Scientist: The target is a bacterial ParE-like toxin domain-containing protein, with this sequence: MKHYTSSDFWELYWKLPIEIRELADKNYELLKENPRHPSIRLKRIEELWSARVGQNYRVIGIDAPDGIQWIWIGSHADYDKFIA

The starting design is a 93-residue minibinder: MRPETRELFERVLARLAEVRAAKAREGKTGNAALLAAMYRRTLRVKENSERYSERELVKVLKGMAEGMRNFAKDEKQRSLLAAIEAMERELNQ

Predicted complex (target, then binder):
Amino acid sequence: MKHYTSSDFWELYWKLPIEIRELADKNYELLKENPRHPSIRLKRIEELWSARVGQNYRVIGIDAPDGIQWIWIGSHADYDKFIA
Amino acid sequence: MRPETRELFERVLARLAEVRAAKAREGKTGNAALLAAMYRRTLRVKENSERYSERELVKVLKGMAEGMRNFAKDEKQRSLLAAIEAMERELNQ
């Protein structure tokens, strides 16, 4: 399974606090090594992919031909507005 | 569902489609895909509305309208959210 990131994702990423960006970077490496790592909590919700970045942040992805393209990162509160 | 709630569903669906089209024209395909997913979820809830309370339906509408503010912050968006919040207040009385 391959992982991609969109330009939309990076626009949101750079607005995050540095400690969250660093945690997101660590989680990305864990995801590449073991997509079933418990702290990632990778799951599918209908047409979307979801994963955690700590307790208070989430990432959203969409299907790619050979994996997932990550398109959004943000707070858990904002995430809940999409996944209502 | 109430006719007023059905009308709000139609407004939210129309707005989602409009914002998605704008994002696609801007080349923001990730944003467009997310908005398409929001549209499909909203439509599924509307089509299965007998399985939800009126309060639950309005909560879905509010979540979608608030989520759209990540992509569109114009007067149409503010007006839509205000209408949904008014319905929510009415149901909480």
């Amino acid at each position: 399974m391959k992982h991609y990131t969109s330009s939309d994702f990076w626009e949101l990423y750079w607005k995050l606090p540095i400690e969250i960006r660093e945690l997101a970077d660590k989680n990305y490496e864990l995801l590449k090594e073991n997509p079933r790592h418990p702290s990632i909590r990778l799951k599918r919700i209908e047409e979307l992919w979801s994963a955690r970045v700590g307790q208070n942040y989430r990432v959203i992805g969409i299907d790619a031909p050979d994996g997932i393209q990550w398109i959004w990162i943000g707070s858990h509160a904002d995430y809940d507005k999409f996944i209502a | 569902m109430r006719p007023e709630t059905r009308e709000l569903f139609e407004r939210v669906l129309a707005r989602l489609a409009e914002v998605r089209a704008a994002k696609a024209r801007e080349g923001k395909t990730g944003n467009a895909a997310l908005l398409a997913a929001m549209y499909r979820r909203t439509l599924r809830v509307k089509e299965n509305s007998e399985r939800y309370s009126e309060r639950e339906l309005v909560k879905v509408l509010k979540g979608m309208a608030e989520g759209m503010r990540n992509f569109a912050k114009d007067e149409k968006q503010r007006s839509l959210l205000a209408a949904i919040e008014a319905m929510e207040r009415e149901l909480n009385q």

How does it sit on the target?

Colleague: It leans on its second helix. Binder Leu34 rests against target Ile60, Trp72 and Phe82, while binder Ala33, Ala37 and Met38 meet target Ile62, Leu48 and Phe82, respectively. Binder Lys28, Arg40 and Arg44 form salt bridges with target Glu11, Glu47 and Glu46. The backbone of binder Asn31 hydrogen-bonds to target Asp8, and binder Arg41 to the backbone of target Ala84. All structures and outcomes here come from prediction, not from measurement.

Scientist: Call the best design at any point the parent. What happens with L34M, R40H and G67Q?

Colleague: Computed binding goes down sharply, and the mutant has no reliable placement. Methionine is more flexible than the leucine in the hydrophobic patch, and mostly neutral histidine is a poor replacement for arginine beside target Glu47. Either could matter, as could adding a side chain at binder position 67, near target Phe82.

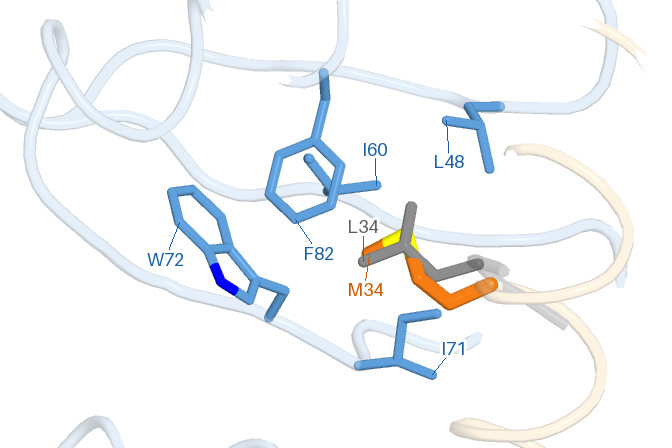
L34M near target Ile60, Trp72 and Phe82, with the old side chain gray, the new one orange and target residues blue. Each close-up shows one of several predicted models, with close polar atoms joined by dashes; the text goes by what most predictions agree on, which may be fewer bonds.

Scientist: And R44M with E66K?

Colleague: There is a large fall in computed binding, with no trustworthy pose. Methionine cannot keep binder Arg44's salt bridge to target Glu46, and E66K puts a positive charge near target Lys81. Both plausibly worsen the charge match.

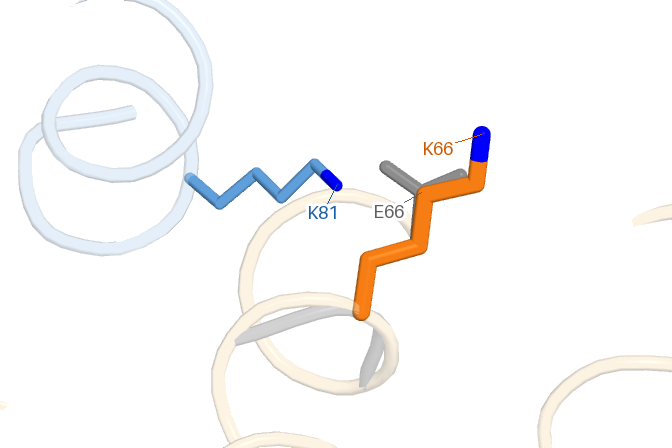
E66K near target Lys81, with the mutant laid onto the parent's pose.

Scientist: What about G30H, A36K and R41Q, all in helix 2?

Colleague: Computed binding goes down, and the placement becomes uncertain. Glutamine may be too short to reach the backbone of target Ala84 as arginine does, while histidine may crowd target Asp8 and Ile71. Binder Ala36 has no consistent contact to lose.

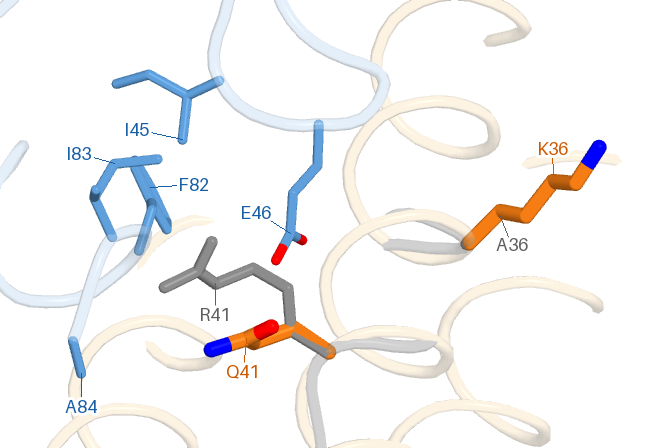
R41Q and A36K overlaid on the parent's pose, with target Glu46, Phe82 and Ala84.

Scientist: Suppose G30H comes with K28H and N70Y instead.

Colleague: That also lowers computed binding, leaving no dependable model of the complex. The binder loses the loop lysine that pairs with target Glu11, and gains rings at positions 30 and 70, which only graze the target in the parent. Their separate effects are unknown.

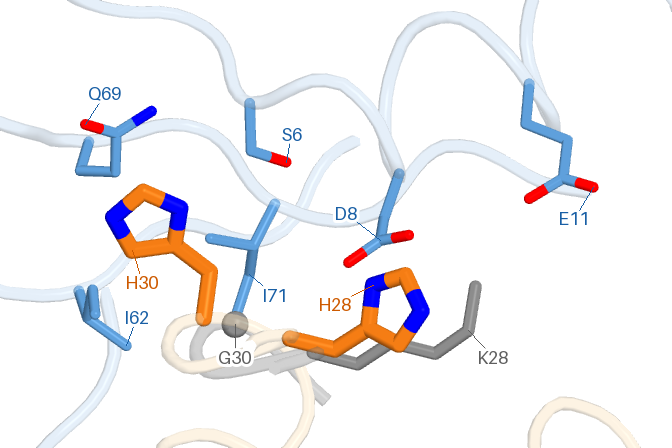
G30H and K28H with target Asp8, Glu11 and Ile71.

Scientist: How does N31D with G67Q fare?

Colleague: Computed binding is essentially unchanged, so the starting design remains the parent. Binder Asp31 brings a like charge close to target Asp8, in place of a backbone hydrogen bond. Meanwhile binder Gln67 settles against target Lys81 and Phe82, and binder Arg41 against target Ala84. Repulsion and extra packing may cancel.

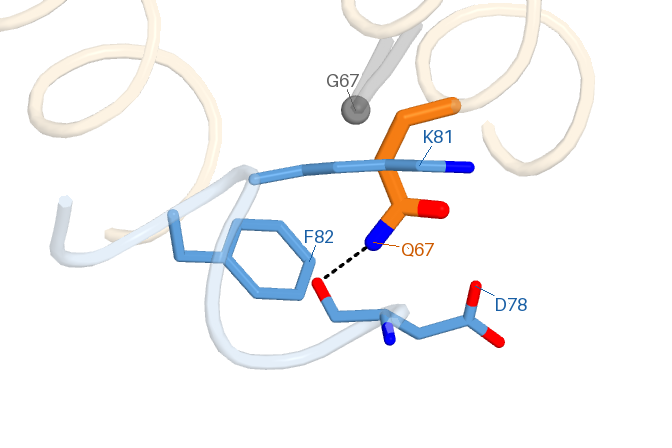
G67Q with target Asp78, Lys81 and Phe82.

Scientist: What do K28E, G30Y and L34A do?

Colleague: They send computed binding far down, and no clear pose emerges. The charge reversal would turn attraction to target Glu11 into repulsion, and alanine would fill less of the patch around target Trp72. Tyrosine also adds bulk where glycine sits close to target Asp8.

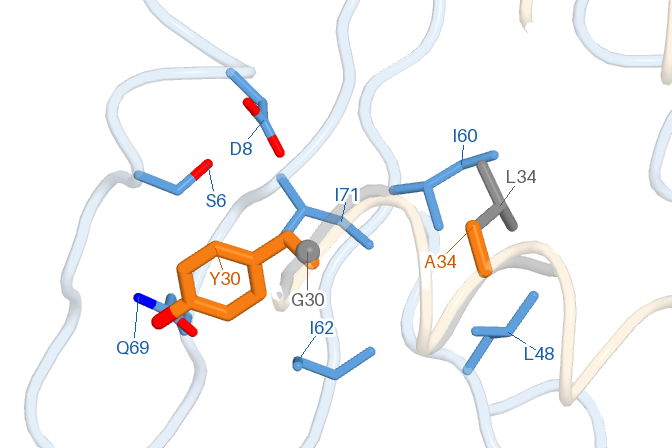
L34A and G30Y placed on the parent's pose, with target Asp8, Leu48, Ile60 and Ile71.

Scientist: And M64K with E66G, in helix 3?

Colleague: Computed binding goes up greatly, and this mutant becomes the parent. Binder Met64 only brushes target Lys81 and Phe82, whereas Lys64 hydrogen-bonds to their backbones and to that of target Ala84. The target's last helix ends here, and exposed carbonyl oxygens at a helix end suit a positive amine. Binder Arg41 also gains a bond to the backbone of target Ile45 and a salt bridge to target Glu47, which binder Ala37 now touches. Binder position 66 stays marginal, so lysine is the more obvious explanation, though it is not isolated.

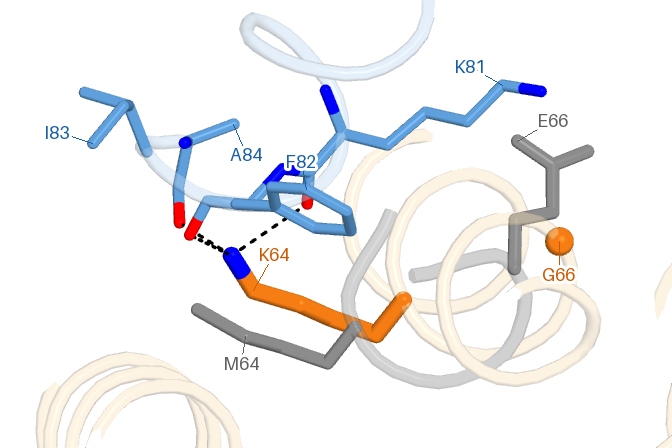
M64K and E66G with target Lys81, Phe82, Ile83 and Ala84.

Scientist: From that parent, what about N31H, R41F and G63Y?

Colleague: Computed binding drops steeply. In the parent, binder Arg41 pairs with target Glu46 and Glu47 and bonds to the backbones of target Ile45 and Ile83. Phenylalanine merely rests on target Ala84. Binder His31 adds contacts with target Leu12 and Ile71, and binder Tyr63 with target Lys81 and Ala84, but these apparently cannot replace the polar network.

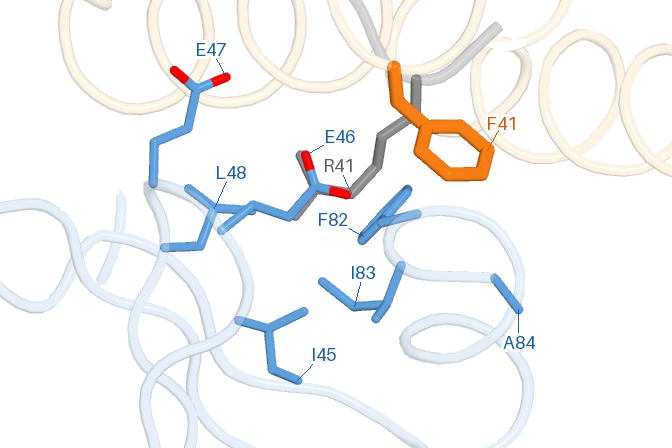
R41F with target Glu46, Glu47, Ile83 and Ala84.

Scientist: How about N31H, L34W and K64W?

Colleague: Down goes computed binding, by a wide margin, and the mutant cannot be placed with confidence. Tryptophan may be too large for binder Leu34's place against target Ile60, Trp72 and Phe82. At binder position 64, it lacks the amine that caps the target's helix.

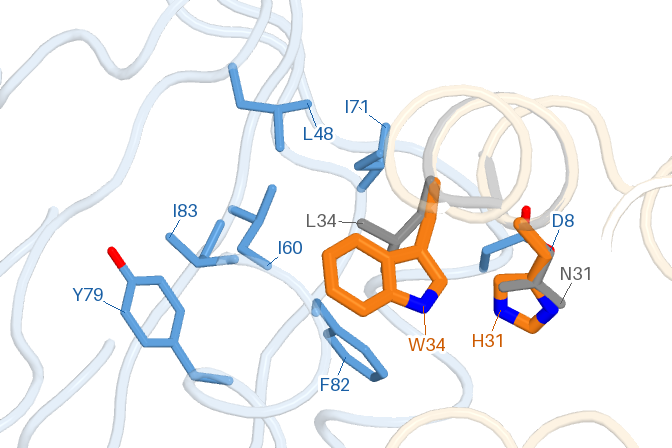
L34W and N31H overlaid on the parent's pose, with target Asp8, Ile60 and Phe82.

Scientist: What comes of A33R, G63K and F71N?

Colleague: A large decrease in computed binding. Binder Arg33 still meets target Ile62, and binder Lys63 reaches target Ala84, but Asn71 gives up the binder's aromatic contact with target Phe82. Binder Arg41 also loses its links to target Ile45 and Glu47. Uncovering Phe82 and disturbing those links could both contribute.

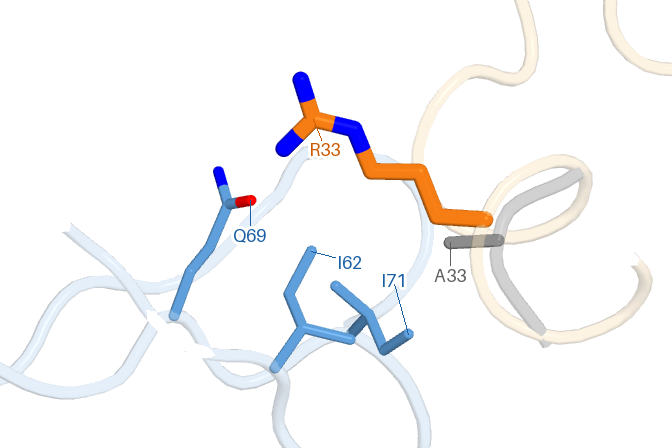
A33R with target Ile62, Gln69 and Ile71.

Scientist: Take A33I, R41M and N70G.

Colleague: Computed binding falls a long way, without a convincing pose. Methionine offers neither the charge nor the hydrogen-bond donors of binder Arg41. Glycine removes binder Asn70's packing against target Phe82 and may loosen helix 3, while isoleucine needs more room beside target Ile62.

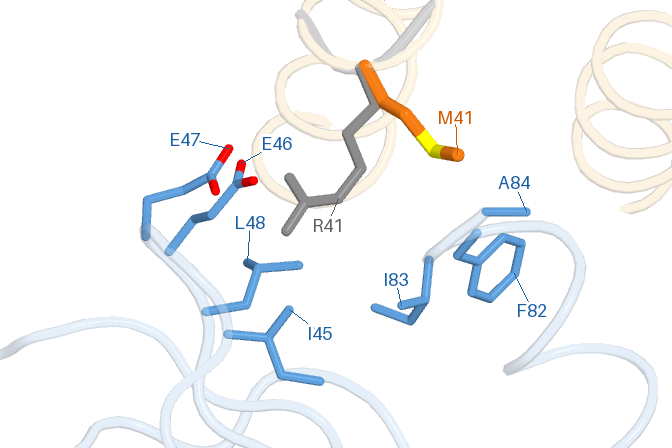
R41M set on the parent's pose, with target Ile45, Glu46, Glu47 and Ile83.

Scientist: And G30L, G63Y and K64Q?

Colleague: They take computed binding down heavily, and the arrangement is unresolved. Binder Gly30 lies close enough to bond to target Asp8 through its backbone, so leucine may not fit. Tyrosine could crowd target Lys81, and glutamine lacks lysine's charge at the target's helix end.

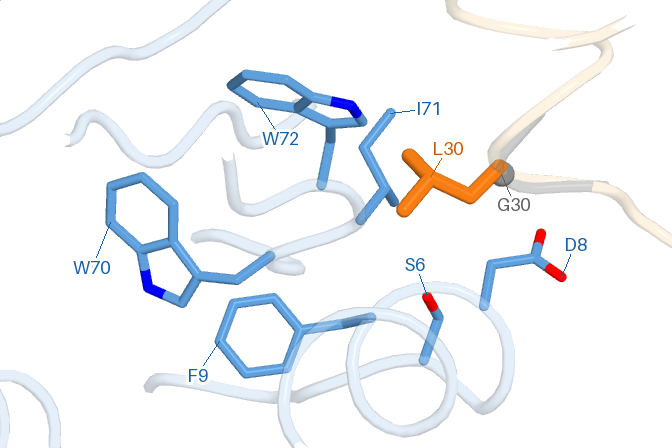
G30L overlaid on the parent's pose, with target Asp8, Phe9 and Ile71.

Scientist: What is the result for L34W, R41W and F71Q?

Colleague: Much lower computed binding, with no credible pose to inspect. Judging from the parent, one tryptophan may overfill the hydrophobic patch, the other cannot form salt bridges with target Glu46 and Glu47, and glutamine removes a ring from beside target Phe82.

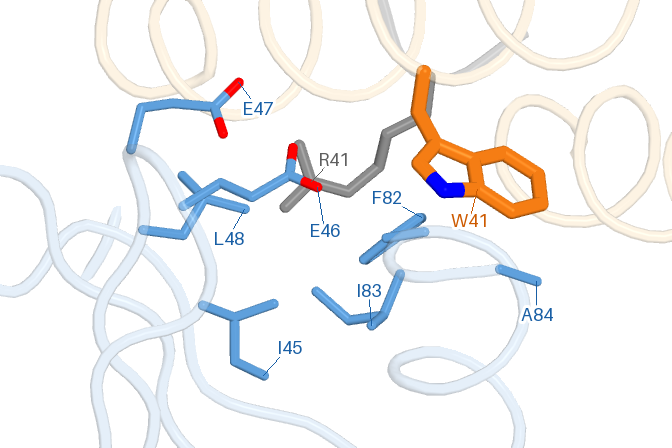
R41W placed on the parent's pose, with target Glu46, Glu47 and Ile83.

Scientist: And for L34V, M38Q and R41E?

Colleague: Computed binding goes down, and the binder adopts a different pose. Binder Val34 touches target Leu48 and Phe82, leaving Ile60 and Trp72. Binder Gln38 and Glu41 both end up against target Ile62, with Glu41 also on target Ala64. Repulsion from target Glu46 and Glu47, together with reduced hydrophobic packing, may drive the move.

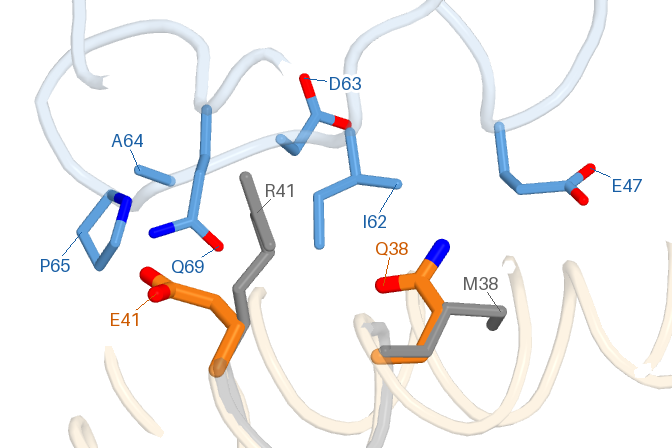
R41E and M38Q with target Glu47, Ile62 and Ala64, the parent being laid onto the new pose.

Scientist: What happens with R20E, G63A and N70L?

Colleague: Computed binding rises, making this the new parent. Binder Leu70 lies against target Asp78 as well as Phe82, and its nonpolar side chain should suit that ring. Binder Ala63 lightly touches target Lys81 and Ala84 and may steady helix 3, while binder position 20 stays off the interface. The mutations share the gain, which comes despite binder Arg41 losing its links to target Ile45 and Glu47, and binder Lys64 its bond to target Lys81.

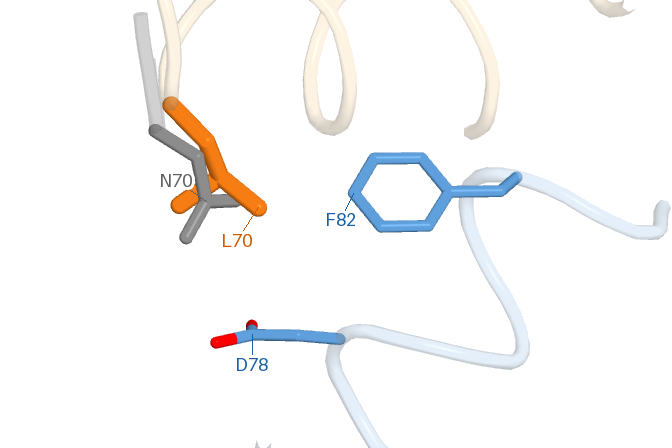
N70L with target Asp78 and Phe82.

Scientist: What about S49P and K73P in the loops, with M87Y in helix 4?

Colleague: Computed binding goes up, and all three are carried forward. None of these positions contacts the target consistently, before or after, so their contacts do not explain it. Elsewhere, binder Val60 now meets target Ala84, and binder Ala63 settles onto target Lys81, while binder Ala37 leaves target Glu47. The prolines might act indirectly by stiffening the loops.

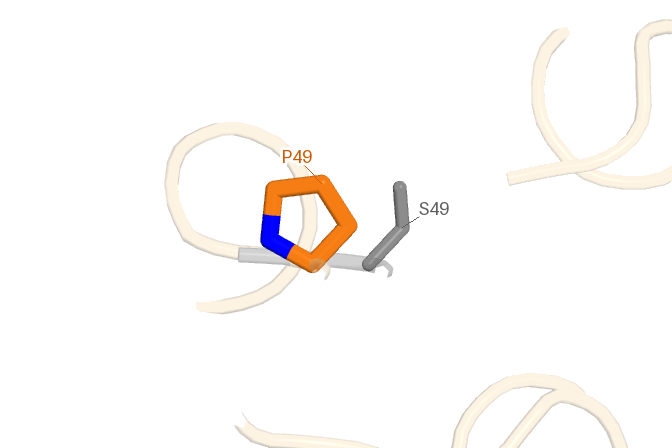
S49P, with no target residue near enough to be drawn.

Scientist: How do T5I and A63I fare?

Colleague: Computed binding declines sharply. Binder position 5 has no regular target contact either way. Binder Ile63 touches target Lys81 and Ala84, but binder Val60 loses Ala84, and binder Arg44 loses a salt bridge to target Glu47. The branched side chain may wedge the surfaces apart, though T5I cannot be excluded.

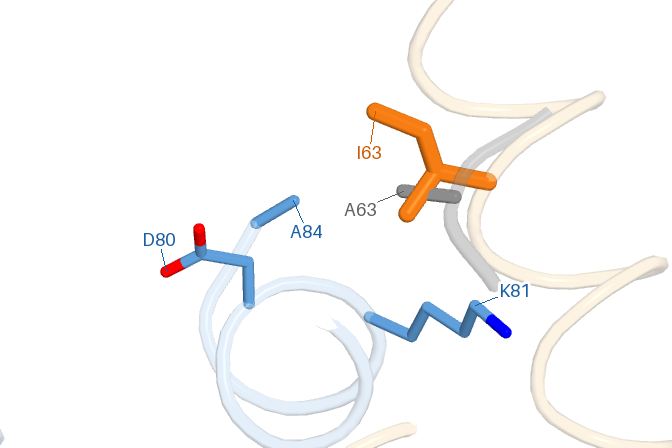
A63I with target Asp80, Lys81 and Ala84.

Scientist: And K28G, A33M and R41F?

Colleague: Computed binding goes far down, and the pose is uncertain. Glycine cannot pair with target Glu11, and phenylalanine cannot reproduce arginine's bonds to target Glu46 and the Ile83 backbone. Methionine may also crowd target Ile62.

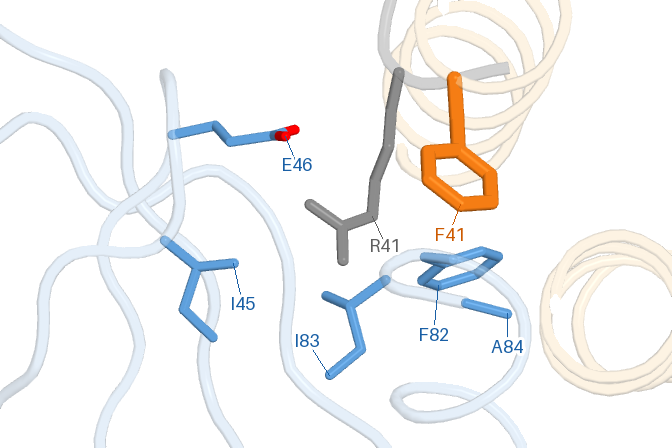
R41F overlaid on the parent's pose, with target Glu46, Ile83 and Ala84.

Scientist: Which design comes out best overall?

Colleague: The one carrying M64K, E66G, R20E, G63A, N70L, S49P, K73P and M87Y. Its predicted binding is far above the start's, and its interface is modelled with confidence. Its sequence is: MRPETRELFERVLARLAEVEAAKAREGKTGNAALLAAMYRRTLRVKENPERYSERELVKVLKAKAGGMRLFAPDEKQRSLLAAIEAYERELNQ

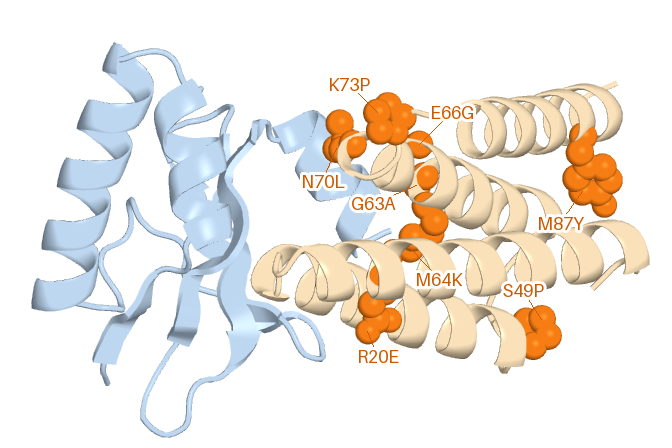
The final complex, with the target pale blue, the binder pale orange and side chains that differ from the start as orange spheres.

Scientist: So what does this target want from a binder?

Colleague: The predictions favor a hydrophobic center with positive charges around it. Binder Leu34 covers target Ile60, Trp72 and Phe82, and binder Met38, Leu70 and Phe71 gather around that same phenylalanine. Binder Arg40, Arg41 and Arg44 face the target's acidic Glu46 and Glu47, and binder Lys28 pairs with target Glu11. The backbone at the target's C-terminal end suits long, positive hydrogen-bond donors, supplied by binder Arg41 and Lys64.

Where the chains come close, the predictions favor small residues: binder Gly30, whose backbone joins Asn31's in bonding to target Asp8, and binder alanines 33, 37 and 63. They argue against replacing binder Leu34 or Arg41, making Phe71 polar, or adding bulky groups at binder positions 30, 33 and 63. Those changes always come with other mutations, so each warning is an inference from a recurring pattern.